# Editing a minibinder against an RHS repeat protein

An isoleucine in a target loop stood out at this site, offering the binder both a backbone for hydrogen bonds and a side chain for nonpolar packing. The target was an RHS repeat domain-containing protein from Flavonifractor plautii, and the starting design was a 66-residue minibinder that met it with two helices. All structures and outcomes here were computed, and none was measured.

Target sequence: MLQSNTYDADGRLLQRLDGVGSGVKYEYDLAGAQRRIMSMGGASQELEYDARGRITGIVDGNGSETKYLLDEWGRITGVVKADGST

Starting binder: SNSPYFKGGSYFEMLKAVLERLYELAAKGEIDLDEAQRRFLRMLPRPPEEYANMSPEEIVEKVLND

A model of the two together, with the target as the first chain:
């Protein structure tokens, strides 16, 4: 399986394609955190990050959001679901 | 559910379960947090059908061996 990656000037992954044309594209917010992942099959999800760059949220294409509260060591200390009102 | 691809949102529930489990392993010191995140991000471009008949534990094992 071949993999092709494209990066921005800061070394962040912008696009990854496999040898059959499947892949993903990434969008970043103004702070540089990876914000959106779009599969070539049409499914998409957004990622949210804390100030330390840790993934603390996943939002699906329907707007359903799950957030993770993390302690200093990365342990999940809480889960908050916003879609369908937790 | 064993059919995440066909149940709308089921794929996203599987992704969340995988992330949560990777973070639990990191909290136990079995992997570091950066590795857990890298492994999770590496799975996202793969076709969802690769995971269609796998339990979350099997998916985590696959992700950790990639």
């Amino acid at each position: 399986m071949l993999q092709s990656n494209t990066y921005d000037a800061d070394g962040r992954l912008l696009q990854r394609l496999d040898g059959v044309g499947s892949g993903v594209k990434y969008e970043y917010d103004l702070a540089g955190a990876q914000r959106r992942i779009m599969s070539m099959g049409g499914a998409s999800q957004e990622l949210e990050y804390d100030a330390r760059g840790r993934i603390t949220g996943i939002v699906d294409g329907n707007g359903s959001e799950t957030k993770y509260l993390l302690d200093e060591w990365g342990r999940i200390t809480g889960v908050v679901k916003a879609d369908g009102s937790t | 559910s064993n059919s995440p691809y066909f149940k709308g949102g089921s794929y996203f529930e599987m992704l969340k379960a995988v992330l949560e489990r990777l973070y639990e392993l990191a909290a136990k010191g079995e992997i570091d947090l950066d590795e857990a995140q890298r492994r999770f991000l590496r799975m996202l471009p793969r076709p969802p059908e690769e995971y269609a008949n796998m339990s979350p534990e099997e998916i985590v094992e696959k992700v950790l061996n990639d």

That isoleucine was target I55. Each design was made from the template, meaning the best binder so far, and compared with it. Edits always refer to binder residues.

## Design 1: L19F and L44F

Two leucines became phenylalanines: L19 in helix 1, which lay against target I58 and Y68, and L44 in helix 2, which touched target I37. Computed binding went down, and the template stayed. No reliable pose emerged. One or both rings may have been too bulky.

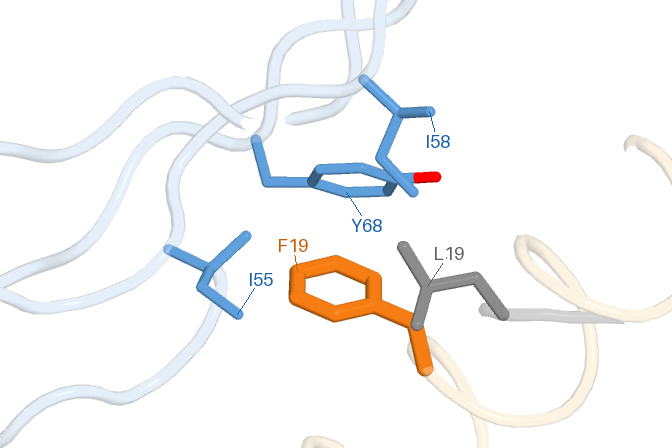
L19F beside target I55, I58 and Y68, with the old side chain gray, the new one orange and target residues blue. Only one of the repeated predictions is pictured each time, with dashes for its possible hydrogen bonds; the text follows the consensus of the predictions, so the two can differ.

## Design 2: E20K and F40A

E20K reversed the charge of a helix 1 glutamate that hydrogen-bonded to target Y68 and touched I76, while F40A removed a helix 2 ring from target I55 and I58. The calculation strongly disfavored the pair and could not place the binder with confidence. Lost nonpolar packing was a plausible cause, though neither edit was isolated.

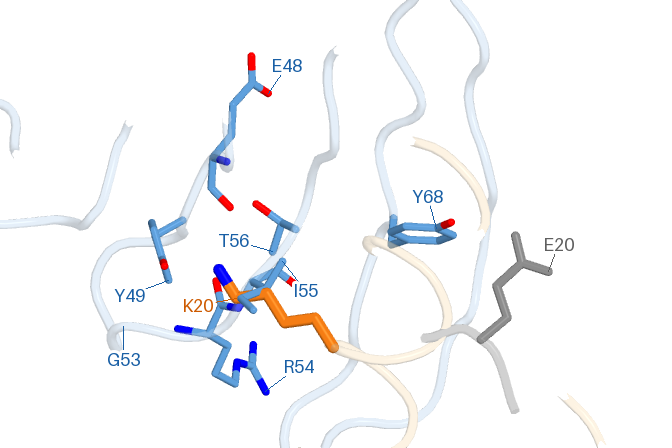
E20K laid onto the template's pose, with target R54, I55 and Y68.

## Design 3: P45K

Lysine replaced P45, which touched target V24 from the end of helix 2. The design scored level with the template and was not kept. K45 lay against target Y26 and made a backbone hydrogen bond to R16. Other contacts formed too, but binder F40 left target I58, so gains and losses may have cancelled.

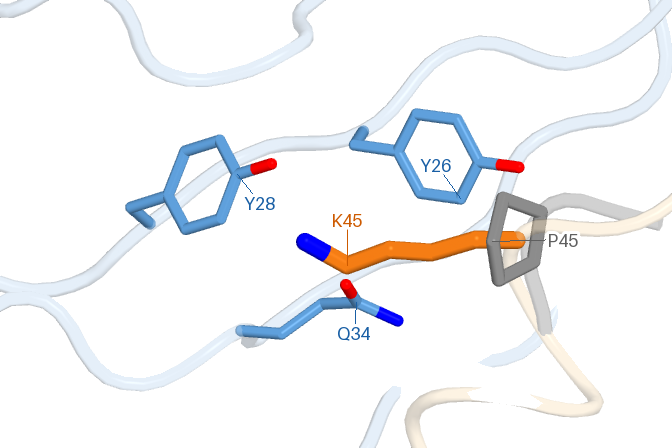
P45K near target Y26, Y28 and Q34, with the old binder laid onto the new pose.

## Design 4: F40W and R42K

F40W enlarged the ring resting on target I55 and I58, and R42K changed a helix 2 residue with no lasting target contact. This was a far poorer predicted binder, without a dependable pose. Crowding by tryptophan seemed the likelier cause, although R42K could not be excluded.

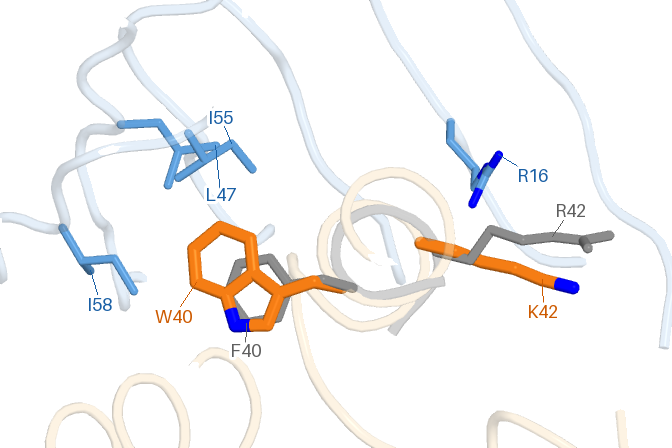
F40W and R42K laid onto the template's pose, with target R16, L47, I55 and I58.

## Design 5: E20K and Q37K

Lysines replaced E20, the partner of target Y68, and Q37 in helix 2, which hydrogen-bonded to the backbone of target G53 and I55. Computed binding fell sharply, and the pose became uncertain. Lysine cannot both donate and accept hydrogen bonds as glutamine's amide does, and target R54 may have repelled it. The share due to E20K was unknown.

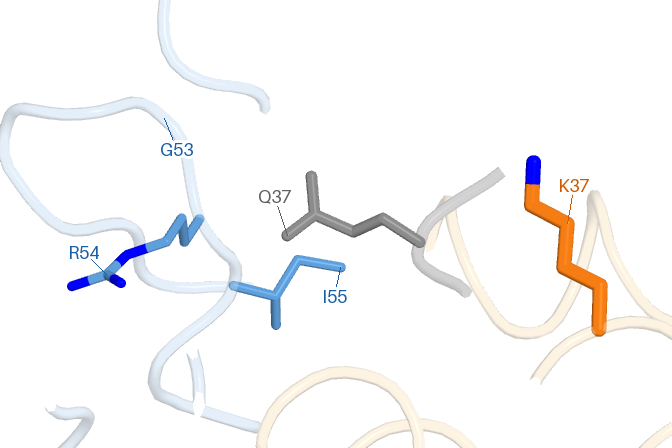
Q37K laid onto the template's pose, with target G53, R54 and I55.

## Design 6: E20L

E20L put a nonpolar side chain where glutamate had hydrogen-bonded to target Y68 and touched I76. The design scored above the template and replaced it. L20 packed against target I76 and V79, a hydrophobic patch that probably suited leucine better than a charged group. Binder L19 also reached target I55, and binder K16 traded its hydrogen bond to target T66 for a backbone one to Y68.

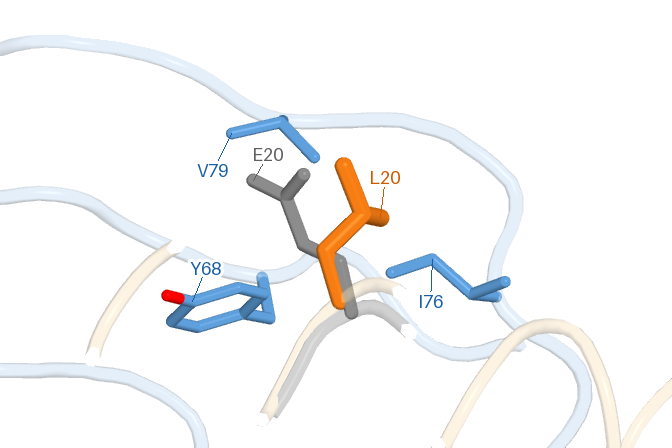
E20L with target Y68, I76 and V79.

## Design 7: L15H and L20Q

Two helix 1 leucines became polar: L15, which grazed target Q45 and I58, and L20, which sat on target I76 and V79. The result scored far below the template. No pose was trustworthy, but the cost of burying polar groups beside nonpolar ones offered a possible explanation.

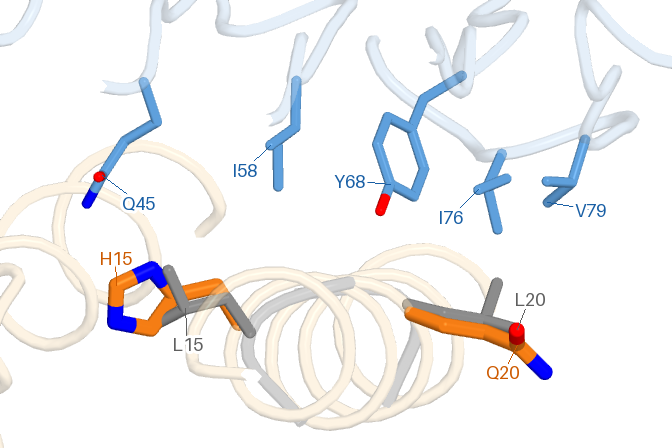
L20Q and L15H laid onto the template's pose, with target Q45, I58, I76 and V79.

## Design 8: D32T and P45L

D32T altered a loop residue with no persistent target contact, and P45L replaced the proline lying on target S22, G23 and V24. The pair was heavily disfavored by the calculation. With no reliable pose, contacts could not explain the loss or assign it to either edit.

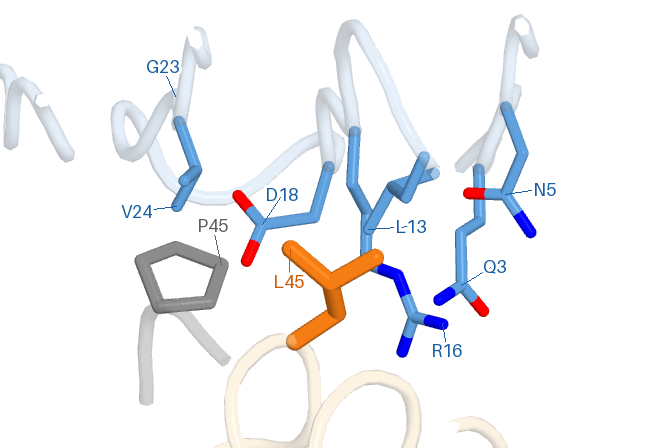
P45L laid onto the template's pose, with target L13, R16, G23 and V24.

## Design 9: M14K and P45S

M14K added charge at a helix 1 position without a steady target partner, while P45S put serine where proline had met target S22, G23 and V24. Computed binding dropped steeply, leaving the pose unresolved. Methionine might have supported the binder's own fold, but the two effects could not be separated.

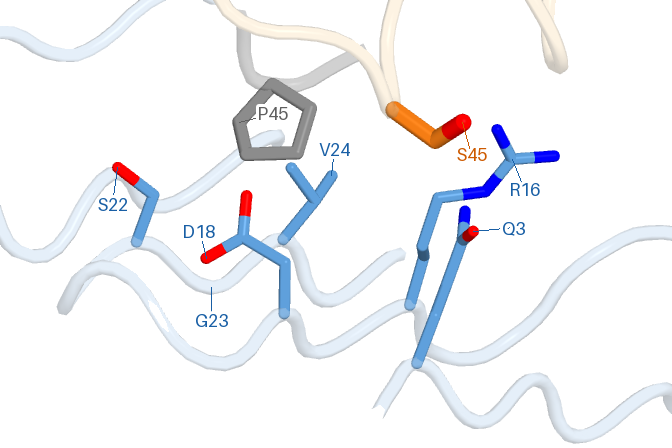
P45S laid onto the template's pose, with target R16, S22, G23 and V24.

## Design 10: F12L

Leucine replaced F12, whose ring extended from helix 1 onto target S44, Q45 and D60. This single edit made a much poorer predicted binder. L12 still touched target Q45 and D60 but lost S44, while binder K16 regained its hydrogen bond to target T66. A broad, flat ring probably covered this strand better than a smaller, branched side chain.

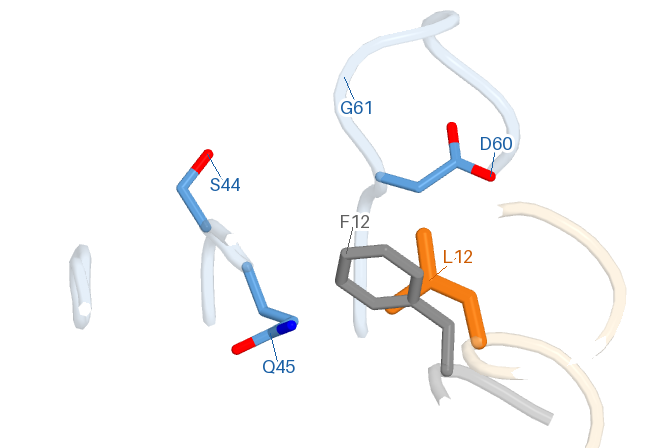
F12L with target S44, Q45, D60 and G61.

## Design 11: P4S and G9A

These edits changed the binder's opening loop, where neither P4 nor G9 consistently touched the target. Computed binding was essentially unchanged, and the template was retained. The new residues found no steady partners either, consistent with the neutral result.

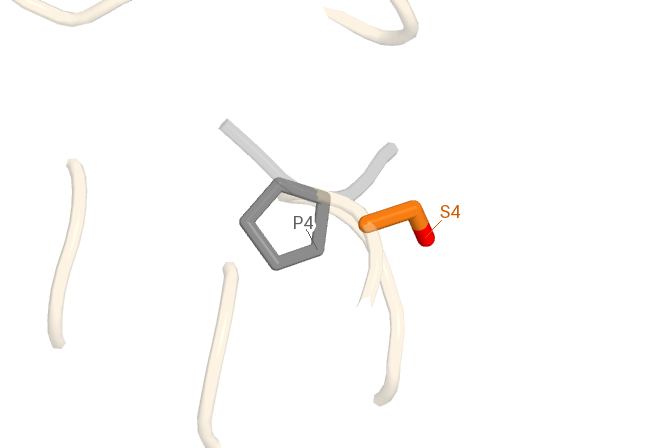
P4S, with no target residue near enough to draw.

## Design 12: Q37N

Q37N shortened the side chain that hydrogen-bonded to the backbone of target G53 and I55 and leaned on R54. The design scored below the template. N37 kept its hold on target I55 but lost G53 and R54. Since the amide was preserved, glutamine's extra reach appeared to matter.

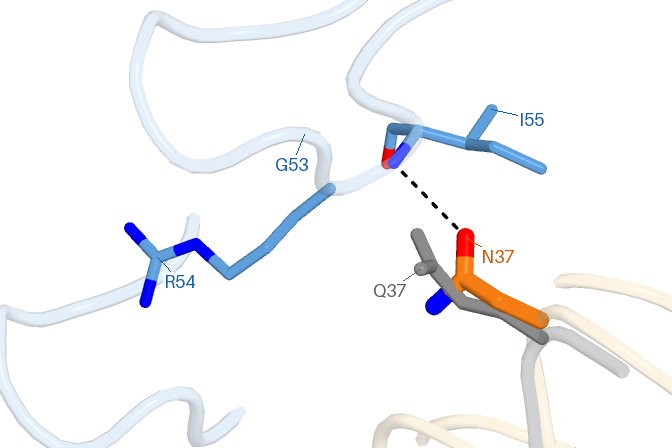
Q37N with target G53, R54 and I55.

## Design 13: L19N and L33T

Smaller polar residues replaced L19, which touched target I55, I58 and Y68, and L33, which met target R54 from helix 2. The calculation disfavored this design by a wide margin and gave no secure pose. Either edit may have removed useful nonpolar packing.

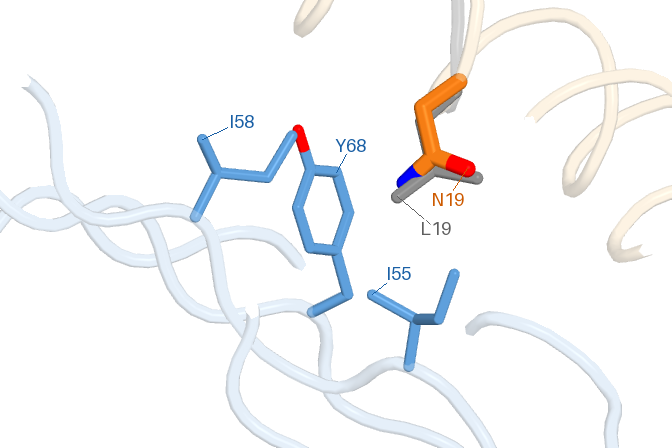
L19N laid onto the template's pose, with target I55, I58 and Y68.

## Design 14: F12H and F40L

Two phenylalanines were exchanged: F12 on target S44, Q45 and D60, and F40 on target L47, I55 and I58. Computed binding went far down, and the binder's placement was uncertain. Both replacements offered less nonpolar surface, a possible cause that agreed with design 10.

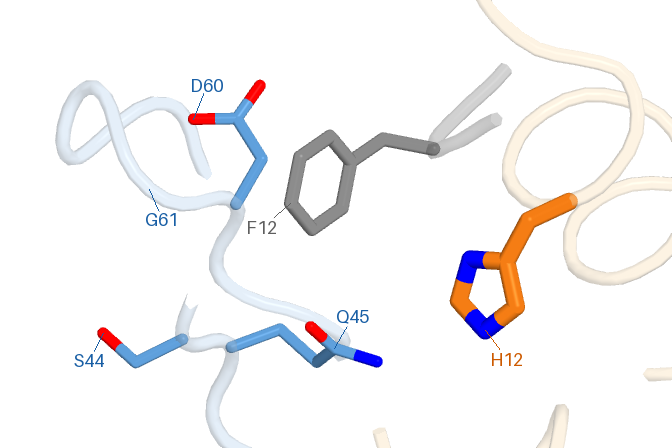
F12H laid onto the template's pose, with target S44, Q45, D60 and G61.

## Design 15: L15F and L20V

L15F enlarged a residue lightly touching target Q45 and I58, and L20V shortened the one on target I76 and V79. The variant was a far poorer predicted binder, with no convincing pose. The ring may have crowded the interface, or valine, with less reach and a lower preference for helices, may have fitted badly.

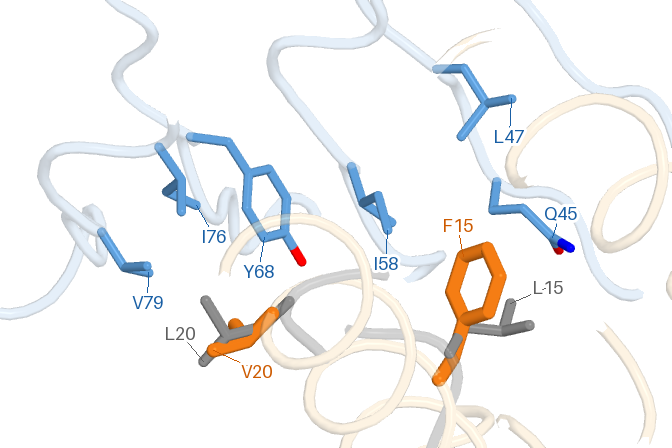
L20V and L15F laid onto the template's pose, with target Q45, I58, I76 and V79.

## Design 16: E24L and L41A

E24L replaced a helix 1 glutamate that brushed target I76, and L41A trimmed a helix 2 leucine resting on target I55. Together they scored far below the template. No dependable pose was found, so lost packing around target I55 remained only a plausible reason.

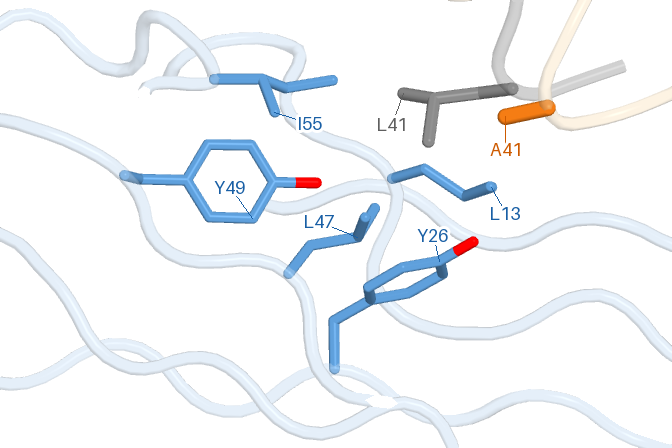
L41A laid onto the template's pose, with target L47, Y49 and I55.

## Design 17: K16P and P45L

K16P replaced a helix 1 lysine that touched target I58 and T66, formed a salt bridge with D60 and made a backbone hydrogen bond to Y68. P45L again changed the proline on target S22, G23 and V24. Computed binding went up, and both edits entered the template.

The pose shifted. L45 settled against target L13, Y26 and Q34, with a backbone hydrogen bond to R16. P16 kept the lysine's contacts except the salt bridge, and binder F12 left target D60 while gaining I37, M38 and S39. Broader nonpolar packing may have explained the gain. Because P45L had also appeared in the disfavored design 8, and K16P was not tried alone, credit belonged to the pair.

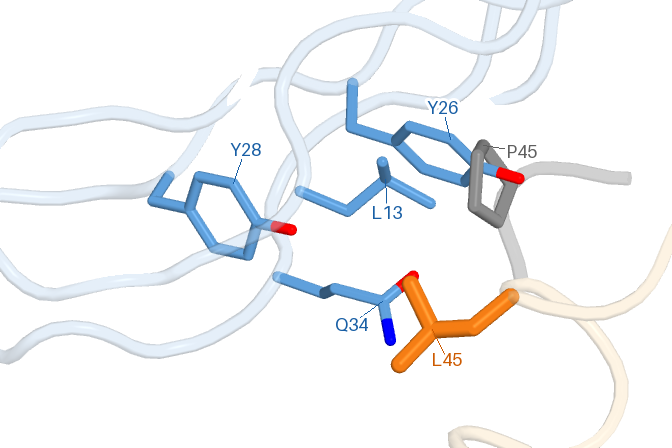
P45L near target L13, Y26, Y28 and Q34, with the old binder laid onto the new pose.

## Design 18: Y11F and D34R

Y11F removed a hydroxyl in helix 1, and D34R reversed a charge in helix 2, both at positions lacking steady target contact. The calculation favored the design, which became the template. Neither new residue gained a lasting partner, so contacts did not explain the improvement.

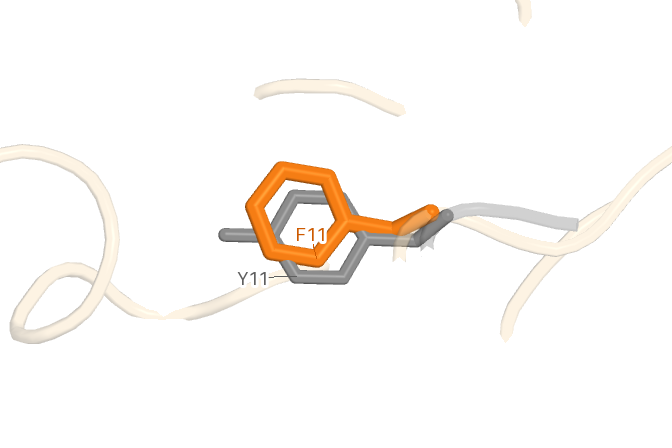
Y11F, with no target residue near enough to draw.

## Design 19: F6D

Aspartate replaced F6, a loop residue with no regular target contact. The design scored about the same as the template and was not carried forward. D6 also lacked a steady partner, suggesting that this position contributed little to the interface.

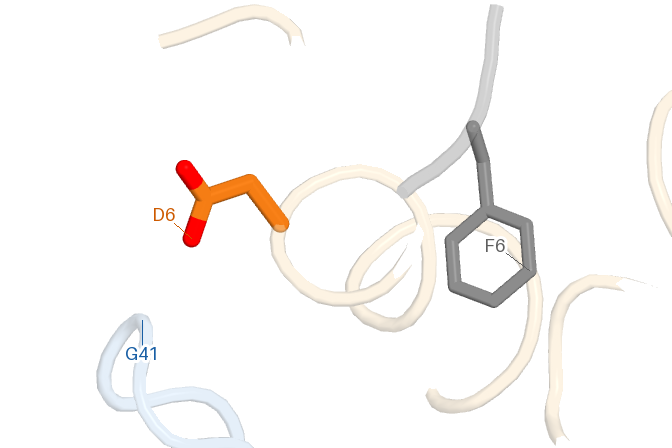
F6D near target G41, with the old binder laid onto the new pose.

## What the predictions favored

Design 18 was the best overall, carrying Y11F, K16P, E20L, D34R and P45L. It was a far better predicted binder than the start, with a confidently modelled interface.

Final binder: SNSPYFKGGSFFEMLPAVLLRLYELAAKGEIDLREAQRRFLRMLLRPPEEYANMSPEEIVEKVLND

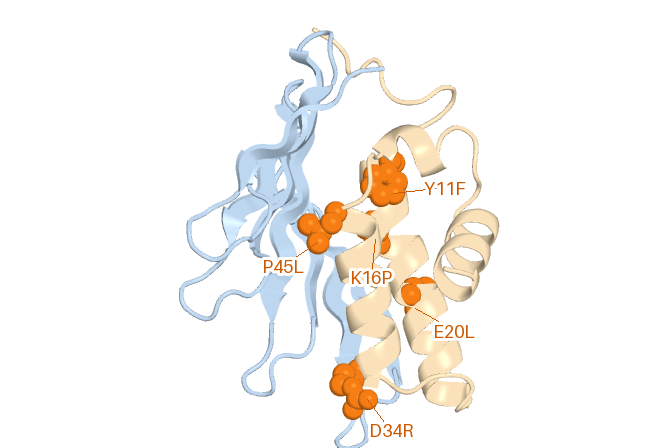
The final complex, with the target pale blue, the binder pale orange and side chains that differ from the start as orange spheres.

The predictions favored a nonpolar binder face anchored by hydrogen bonds to the target's backbone. Binder L19, F40 and L41 gathered around target I55, while binder Y23 and Q37 bonded to its backbone. Single edits gave the clearest preferences: leucine over glutamate at binder position 20, near target V79; phenylalanine over leucine at 12, along the strand bearing target Q45; and glutamine over asparagine at 37. Binder P16 with L45, and F11 with R34, were favored as pairs.

The calculations argued against shrinking binder F12 or shortening Q37. With less certainty, because the edits came in pairs, they also discouraged polar replacements for L15, L19 or L20, aromatic rings at 15, 19 or 44, resizing F40 and trimming L41. Edits in the binder's opening loop made little predicted difference.